Interviewer: The target is the Ras-binding domain of human phosphatidylinositol 4-phosphate 3-kinase C2 domain-containing subunit beta: EVNLKVTVLCDRLQEALTFTCNCSSTVDLLIYQTLCYTHDDLRNVDVGDFVLKPCGLEEFLQNKHALGSHEYIQYCRKFDIDIRLQLME

The starting binder is a nanobody: EVQLVESGGGLVQPGGSLRLSCAASGFTFSDDFMSWVRQAPGKGLEWVATIQPDPSIKDYVDSVKGRFTISRDNAKKSLYLQMNSLRAEDTAVYYCAKLDFSDDYKHYRGQGTLVTVSS

Backbone model:
């Protein structure tokens, strides 16, 4: 299965954003997609200043790595658990 | 100098179709992630779709999945968005965008092309 349903939580927004992502897409692409909603103009925003953290874990996804390469993502897929990530600066 | 020029916008009825084009210059088009983003009148920016250098890898916002198709022609340095089954909520200025994922995450976009979906 190539596609992942991913929910991203932003403290500065009061709503979660849900994306359907290719498992080969990198974490920094998902950060970019999220920042489109939180910022009106990305020309002065550095994607590299942000990370995604699995909700309930004390670890971060690696920005340059594919979503599907992460153990948390693989676990969620295996056990049919919703993928929930927190956007952090 | 990076330049992105969008075209193909216009007025269309609900259920109709449009094809947007983006002409790119000033960078190695075939190496970059390319995106369409849009902004409805008086609203914030919304990500629509991204296509990777491997053009078989495409991602879409859920509201357009199954209706829109992003594609690229590396020889012509062009990005496309085929929009079918258009709805009033698709009314927006559509921007062709690139993000440099290799080093500094610089974001570039064109001037946009207006799509109006109205009866």
């Amino acid at each position: 299965e190539v596609n992942l349903k991913v929910t991203v939580l932003c403290d500065r927004l009061q709503e979660a954003l849900t994306f359907t992502c290719n498992c080969s897409s990198t974490v920094d692409l998902l950060i970019y997609q999220t920042l489109c909603y939180t910022h009106d103009d990305l020309r002065n925003v550095d994607v590299g200043d942000f990370v995604l953290k699995p909700c309930g874990l004390e670890e971060f996804l690696q920005n340059k790595h594919a979503l599907g390469s992460h153990e948390y993502i693989q676990y969620c897929r295996k056990f049919d658990i919703d993928i929930r990530l927190q956007l952090m600066e | 100098e990076v330049q992105l020029v969008e075209s193909g916008g216009g007025l269309v009825q609900p259920g109709g179709s449009l094809r947007l084009s983006c002409a790119a210059s000033g960078f190695t088009f075939s190496d970059d992630f390319m995106s369409w983003v849009r902004q409805a009148p008086g609203k914030g920016l919304e990500w629509v779709a991204t296509i990777q250098p491997d053009p078989s890898i495409k991602d879409y916002v859920d509201s357009v999945k199954g209706r829109f198709t992003i594609s690229r022609d590396n020889a012509k340095k062009s990005l496309y968005l085929q929009m079918n089954s258009l709805r009033a909520e698709d009314t927006a200025v559509y921007y062709c965008a690139k993000l440099d994922f290799s080093d500094d995450y610089k974001h570039y976009r064109g001037q946009g092309t207006l799509v109006t979906v109205s009866s």

Where do they meet?

Designer: Numbering each chain sequentially, the site centers on the target's helical residues Asp28, Leu29, Tyr32, Gln33, Cys36 and Tyr37. The binder's framework covers the last three, its CDR2 reaches target Asn22 and Ser25, and its CDR3 extends to target Leu42, Val47 and Lys64. Every structure and outcome here is computed, not measured.

Interviewer: Take Asp59Ala + Phe101Lys + Ser102Asp. Binder Phe101 rests on target Asp28 and Leu29, with a backbone hydrogen bond to Lys64; the other two only graze the target. Is the predicted hold firmer?

Designer: No, less firm. Lys101 and Asp102 find no lasting partner, and Ala59 just brushes target Thr20. Losing the ring over target Leu29 may be the cost.

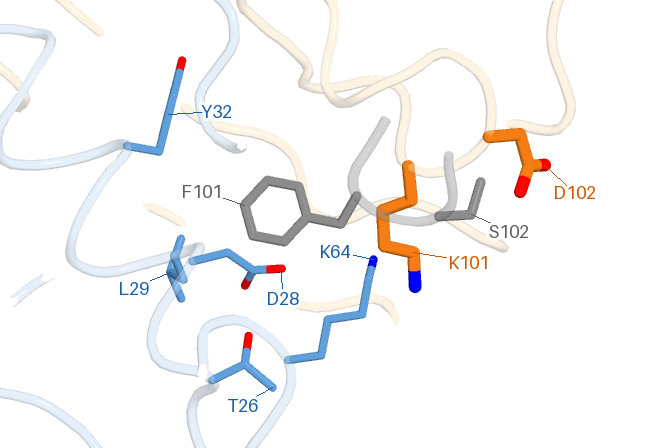
Phe101Lys + Ser102Asp near target Asp28, Leu29 and Lys64, with old side chains gray, new ones orange and target residues blue. Each close-up shows one of several predicted models, with close polar atoms joined by dashes; some don't hold up in repeat predictions, and the text doesn't count them.

Interviewer: In Phe33Leu + Ile57Asn + Tyr105Trp, the first two old residues touch target Leu29 and Asn22 respectively, and the tyrosine hydrogen-bonds to target Asp28 and Lys64. Is this a predicted improvement?

Designer: No, a regression. Leu33 keeps its partner and Asn57 bonds to target Ser24. Trp105 loses target Lys64 and reaches Leu29, while binder Phe101 loses its packing there, perhaps crowded by the larger ring.

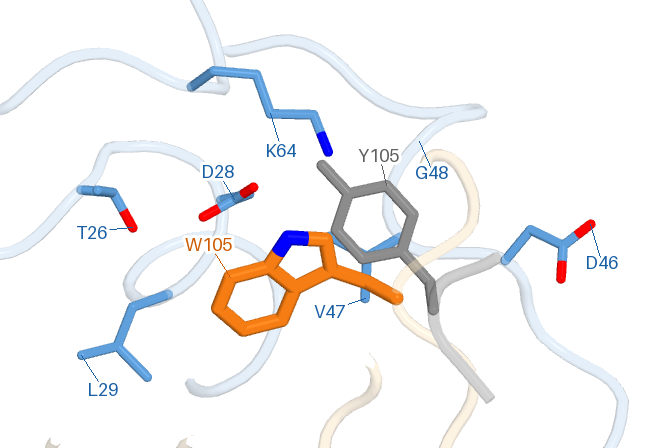
Tyr105Trp with target Asp28, Leu29, Val47 and Lys64.

Interviewer: Would Phe33Tyr + Lys106Phe + His107Trp be expected to raise or lower binding? Binder Phe33 touches target Leu29, Lys106 has no stable contact, and His107 lies against target Tyr32 and Leu42.

Designer: Raise it greatly, most likely, so this becomes the working design. Trp107 keeps both partners, hydrogen-bonds to target Tyr32 and reaches Arg43. Tyr33 stays on target Leu29, and Phe106 has no settled partner. The broad indole plausibly covers this patch better, though the three changes share the credit.

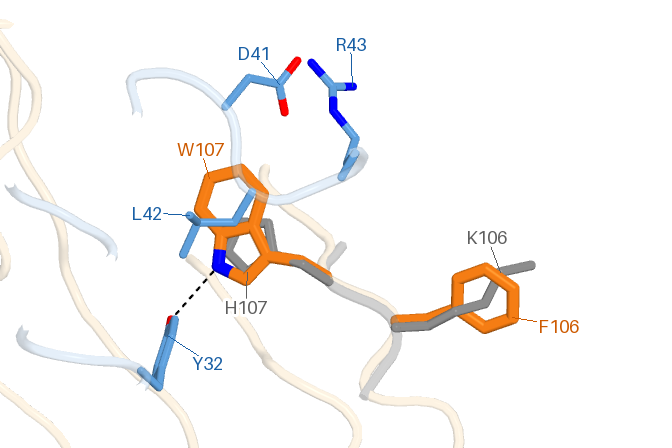
His107Trp + Lys106Phe with target Tyr32, Leu42 and Arg43.

Interviewer: Gln52Leu + Phe101Ile + Tyr105Gln replaces a hydrogen bond partner of target Ser25 and both rings beside target Asp28. Is the target predicted to be held more firmly than by the working design?

Designer: No, far less firmly, and no reliable binding arrangement emerges. Giving up aromatic surface and polar bonds together may be too much.

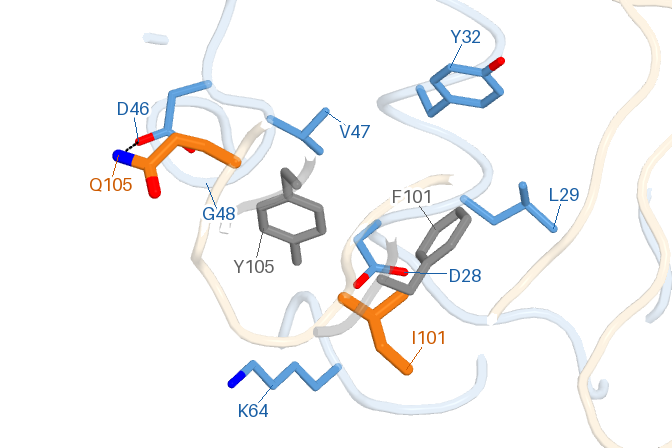
Tyr105Gln + Phe101Ile with target Asp28, Leu29, Tyr32 and Lys64.

Interviewer: What about Met34Leu + Phe106Lys + Trp107His? Only the tryptophan has steady contacts, with target Tyr32, Leu42 and Arg43. Does modelled binding improve?

Designer: No, it regresses sharply. His107 touches the same residues but lacks the hydrogen bond to target Tyr32, while Leu34 and Lys106 stay unengaged. Binder Tyr33 is still present, which suggests it cannot sustain the earlier gain alone.

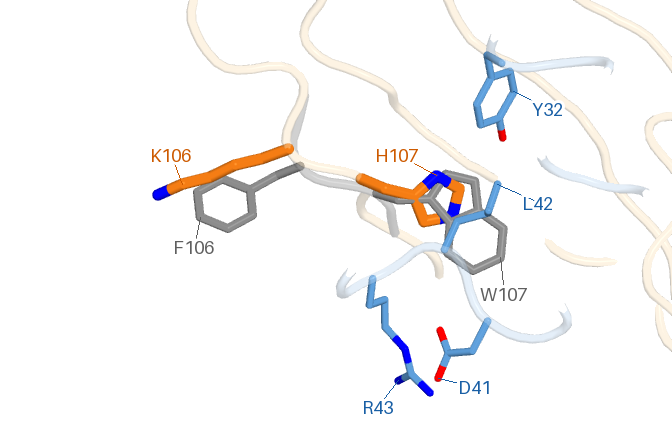
Trp107His + Phe106Lys with target Tyr32, Leu42 and Arg43.

Interviewer: In Phe101Leu + Asp103Gly, the phenylalanine covers target Asp28, Leu29 and Tyr32, and the aspartate has no regular partner. Should binding rise or fall?

Designer: It is expected to fall. Leu101 keeps the backbone bond to target Lys64 but packs only against Leu29, and Gly103 adds no contact. A smaller hydrophobic side chain apparently cannot span what the ring does.

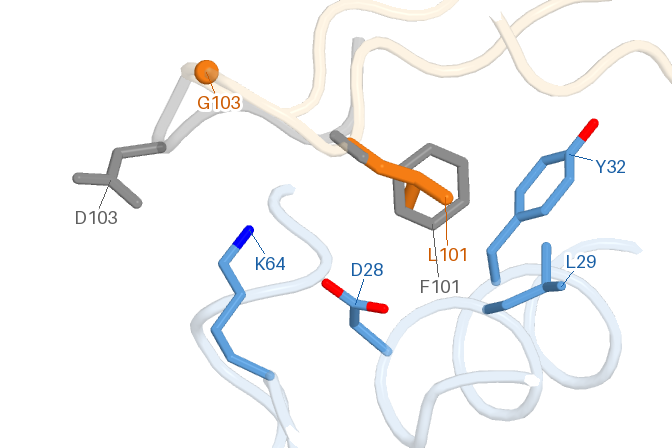
Phe101Leu + Asp103Gly with target Asp28, Leu29, Tyr32 and Lys64.

Interviewer: I'm curious about Gln52His + Leu99Gly + Trp107Glu. The glutamine bonds to target Ser25, the leucine touches target Tyr32 and Val47, and the tryptophan also meets Tyr32. Is a firmer hold predicted?

Designer: No, a much weaker one, with no dependable placement of the binder. Stripping two hydrophobic side chains from around target Tyr32 probably undermines the center of the interface.

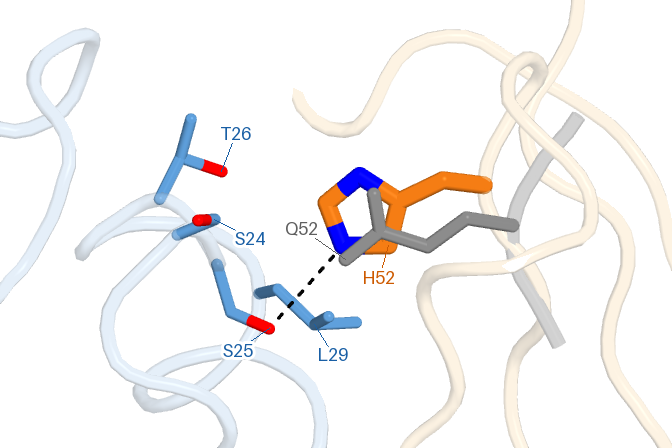
Gln52His with target Ser24, Ser25, Thr26 and Leu29.

Interviewer: Phe101Ala + Trp107Arg changes two rings that contact target Tyr32. Does that improve computed binding?

Designer: No, it is a large regression. The complex is too uncertain to read contacts from, but neither a methyl group nor a flexible charged chain seems likely to replace that flat packing surface.

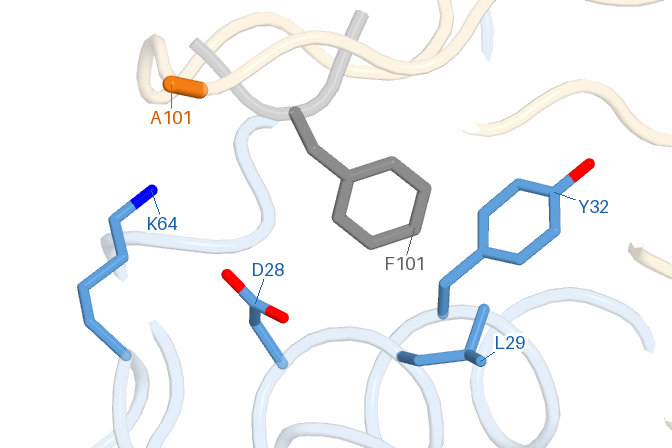
Phe101Ala with target Asp28, Leu29, Tyr32 and Lys64.

Interviewer: Consider Gln52His + Asp104Leu + Trp107Glu. The aspartate has no steady partner; the others bond to target Ser25 and Tyr32. Would this raise or lower predicted binding?

Designer: Lower it, most likely. His52 and Glu107 preserve those bonds, and Leu104 stays free. However, Glu107 does not pack against target Arg43, and binder Tyr105 loses its bond to target Asp28. A hydrogen bond at 107 seems insufficient by itself.

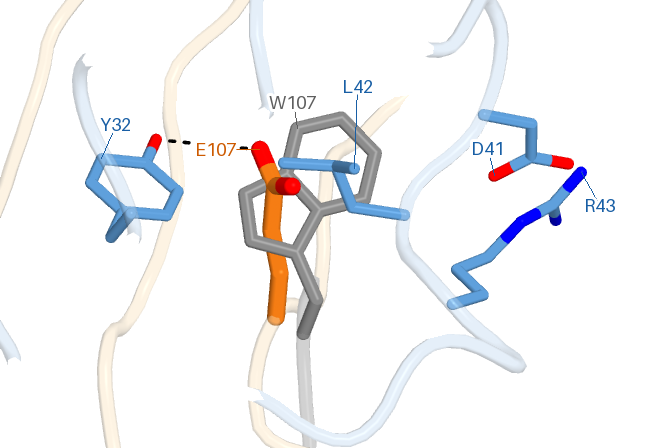
Trp107Glu with target Tyr32, Leu42 and Arg43.

Interviewer: In Leu99Ile + Tyr105Arg, the leucine touches target Tyr32 and Val47, and the tyrosine bonds to target Asp28 and Lys64. Is the modelled grip firmer?

Designer: Yes, firmer, and both changes carry forward. Ile99 keeps only target Tyr32, and Arg105 gives up those bonds to lie against target Arg43, a like charge, so their own contacts don't explain it. The benefit may be indirect: binder Ser35 gains a hydrogen bond to target Tyr32, binder Trp47 packs against that ring, and binder Phe101 reaches target Val47.

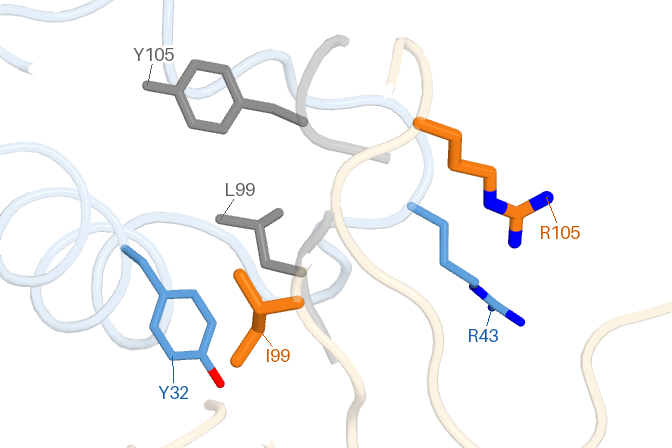
Tyr105Arg + Leu99Ile with target Tyr32 and Arg43, the old binder overlaid on the new pose.

Interviewer: Ser102Asp + Asp104Thr alters two CDR3 residues without stable contacts. Is that an improvement in predicted binding?

Designer: No, a regression. Asp102 forms a salt bridge with target Lys64, and Thr104 skims target Val45 and Asp46. But binder Tyr33 leaves target Leu29, and binder Trp47 leaves target Phe19. The charge pair may not repay that lost packing.

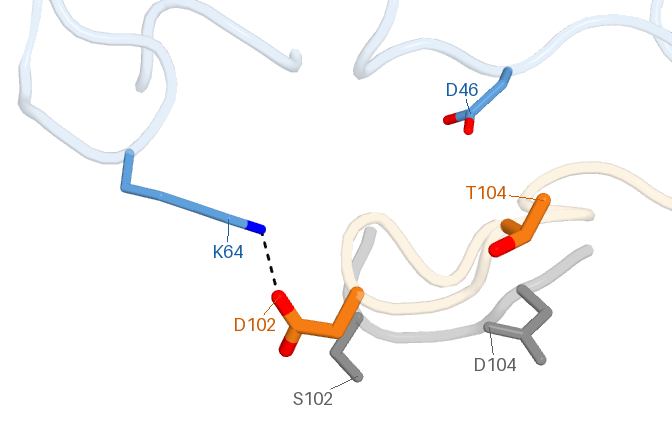
Ser102Asp + Asp104Thr with target Asp46 and Lys64.

Interviewer: In Asp59Gln + Arg105Tyr + Trp107Gln, the aspartate bonds to the backbone of target Asn22, the arginine touches target Arg43, and the tryptophan spans target Tyr32, Leu42 and Arg43. Which way is binding expected to move?

Designer: Steeply down. Gln59 bonds to target Ser25, Tyr105 to target Asp28 and Lys64, and Gln107 to target Tyr32. Yet binder Ser35 loses its bond to that tyrosine and binder Trp47 its packing there. Enclosing the tyrosine seems to matter more than adding polar bonds.

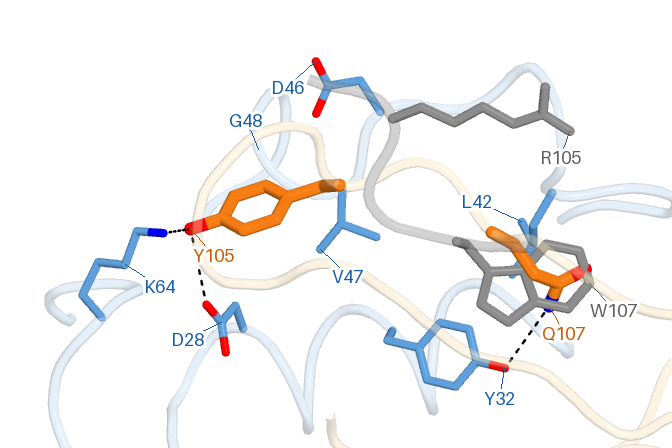
Arg105Tyr + Trp107Gln with target Asp28, Tyr32, Leu42 and Lys64, the old binder overlaid on the new pose.

Interviewer: None of the residues replaced in Ser56Gly + Lys58Ile + Asp104Thr touches the target consistently. Is this candidate predicted to bind more firmly?

Designer: Yes, more firmly, making it the working design. Binder Thr104 and Phe106 now rest against target Asp46, and binder Arg105 draws away from target Arg43, probably easing repulsion. Gly56 and Ile58 make no lasting contact but might influence CDR2's shape. The threonine also appears in a losing candidate, so it cannot simply take the credit.

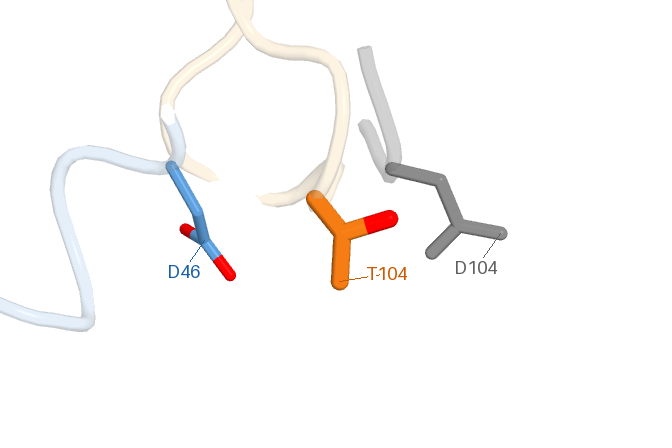
Asp104Thr with target Asp46.

Interviewer: Ser35Ile + Trp107Tyr changes two residues that hydrogen-bond to target Tyr32. Does the prediction improve?

Designer: No, it worsens considerably. Both new side chains touch that tyrosine, and Tyr107 still reaches target Leu42 and Arg43, but both hydrogen bonds vanish. Target Tyr32 appears to want well-placed polar partners as well as cover.

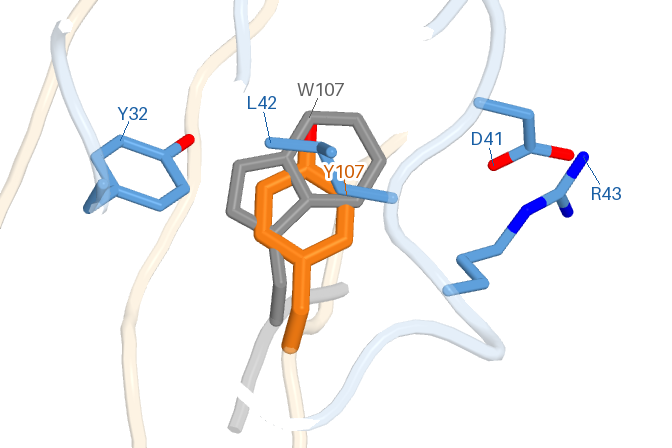
Trp107Tyr with target Tyr32, Leu42 and Arg43.

Interviewer: In Ile57His + Phe101Val, the isoleucine meets target Asn22, and the phenylalanine now covers target Asp28, Leu29, Tyr32 and Val47. Would expected binding go up or down?

Designer: Far down, with no trustworthy docked structure. Valine is probably too short to bridge that surface, although the histidine may contribute too.

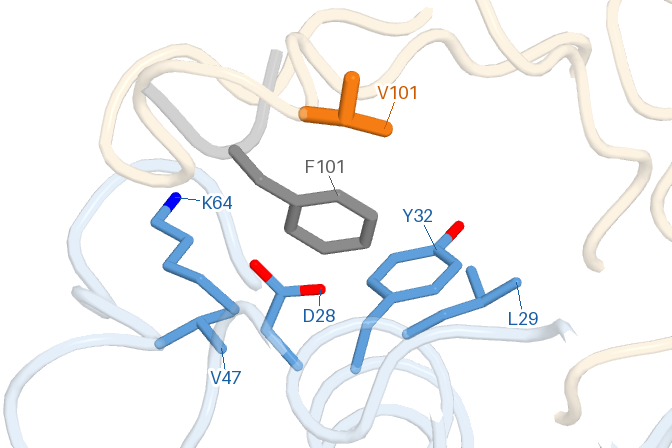
Phe101Val with target Asp28, Leu29, Tyr32 and Val47.

Interviewer: Phe101Asn + Trp107Val replaces the rings over target Leu29 and Leu42. Does it leave the target more firmly bound in the model?

Designer: No, less firmly. Asn101 has no persistent contact. Val107 touches target Tyr32 and makes a backbone-to-backbone bond with Val45, while the binder's framework takes up target Leu42. That rearrangement seems to compensate only partly.

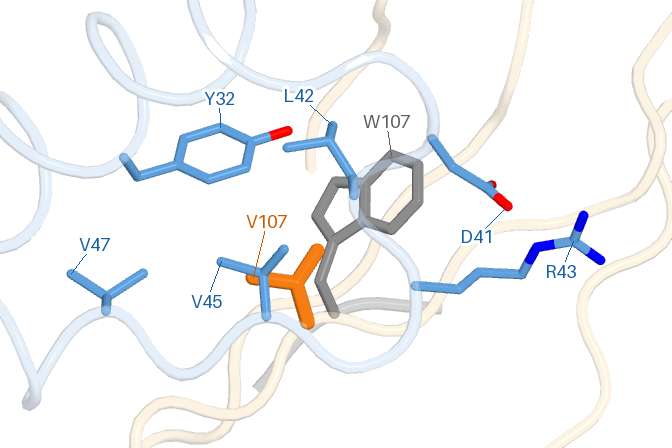
Trp107Val with target Tyr32, Leu42 and Val45.

Interviewer: And Arg105Tyr + Trp107Phe? The arginine now only grazes target Arg43, while the tryptophan retains its packing and its bond to target Tyr32. Is that a computed improvement?

Designer: No, a major regression, even though Tyr105 regains bonds to target Asp28 and Lys64. Phe107 touches target Tyr32, Leu42 and Arg43, but its ring cannot donate a hydrogen bond. That points to the indole NH, without isolating it.

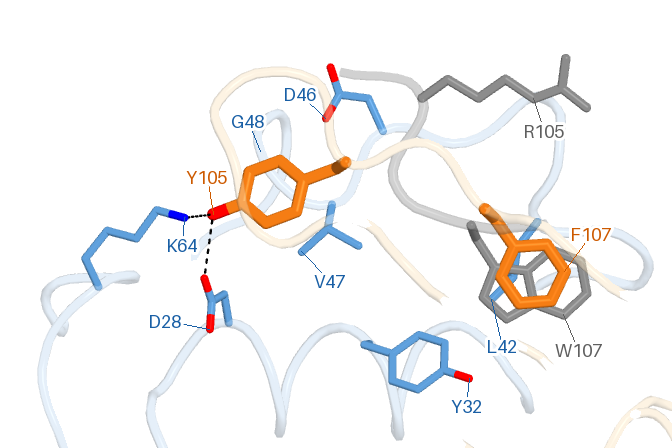
Trp107Phe + Arg105Tyr with target Asp28, Tyr32, Leu42 and Lys64.

Interviewer: Take Thr104Asp + Phe106Lys. In the working design the threonine touches target Asp46, and the phenylalanine lies among target Tyr32, Leu42, Val45, Asp46 and Val47. Would predicted binding rise or fall?

Designer: Fall a long way, most likely. Lys106 holds none of those contacts, and Asp104 hardly reaches target Asp46. Lysine presumably suits that largely hydrophobic patch poorly, and the two aspartates may repel.

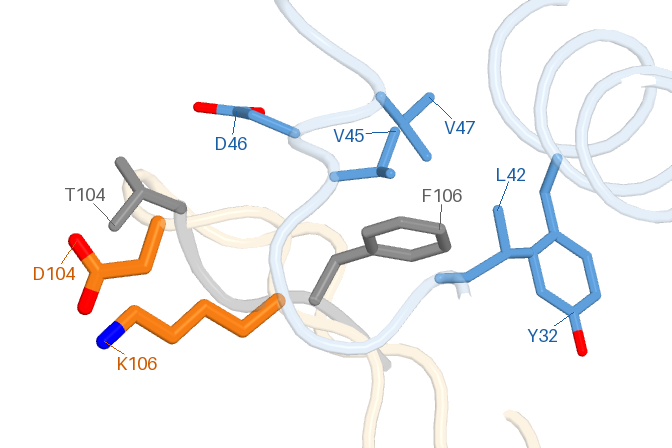
Phe106Lys + Thr104Asp with target Tyr32, Leu42, Val45, Asp46 and Val47.

Interviewer: Tyr33Ile + Phe101Val + Trp107Leu makes three rings aliphatic, the first two on target Leu29 and the third on target Tyr32, Leu42 and Arg43. Is a firmer hold expected?

Designer: No, a far looser one. Ile33 keeps target Leu29, but Val101 merely brushes target Lys64. Leu107 reaches target Val45 and Val47 while losing the bond to Tyr32. Hydrophobicity alone seems a poor substitute for ring shape.

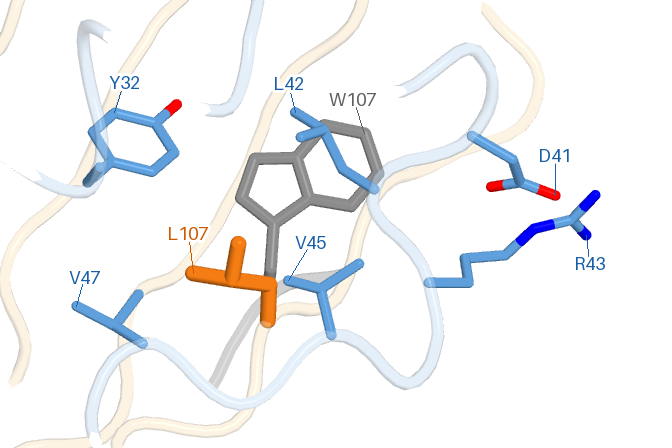
Trp107Leu with target Tyr32, Leu42, Val45 and Val47.

Interviewer: Which design comes out best overall?

Designer: The one carrying Phe33Tyr + Ser56Gly + Lys58Ile + Leu99Ile + Asp104Thr + Tyr105Arg + Lys106Phe + His107Trp. Its interface is confidently modelled, and it is predicted to bind far better than the start: EVQLVESGGGLVQPGGSLRLSCAASGFTFSDDYMSWVRQAPGKGLEWVATIQPDPGIIDYVDSVKGRFTISRDNAKKSLYLQMNSLRAEDTAVYYCAKIDFSDTRFWYRGQGTLVTVSS

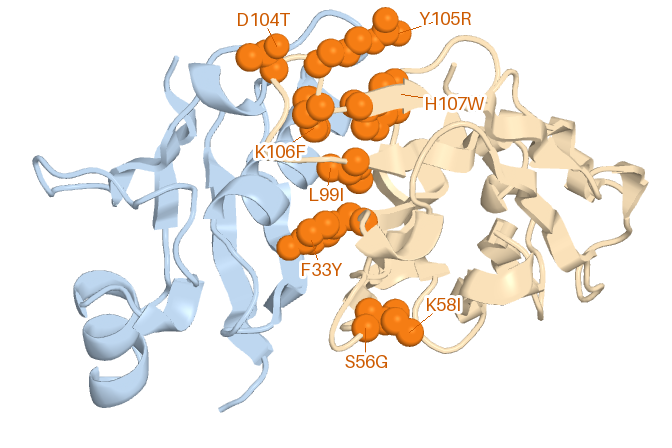
The final complex, target pale blue and binder pale orange, with side chains that differ from the start as orange spheres.

Interviewer: What does this target want from a binder?

Designer: The predictions favor surrounding target Tyr32, with packing from binder Trp47, Ile99, Phe101 and Phe106 and hydrogen bonds from binder Ser35 and Trp107. They favor a flat ring at 101 spanning target Leu29 and Val47, another at 106 beside target Leu42 and Val45, and tryptophan at 107 for breadth plus a hydrogen bond donor. At the edges, binder Tyr33 covers target Leu29, polar Gln52 bonds to target Ser25, neutral Thr104 meets target Asp46, and framework Leu45 and Trp47 cover target Cys36.

They disfavor replacing binder Phe101 or Trp107, putting lysine at 106, or gaining peripheral hydrogen bonds and salt bridges at the expense of central packing. Since every candidate combines changes, each preference at a single position remains an inference.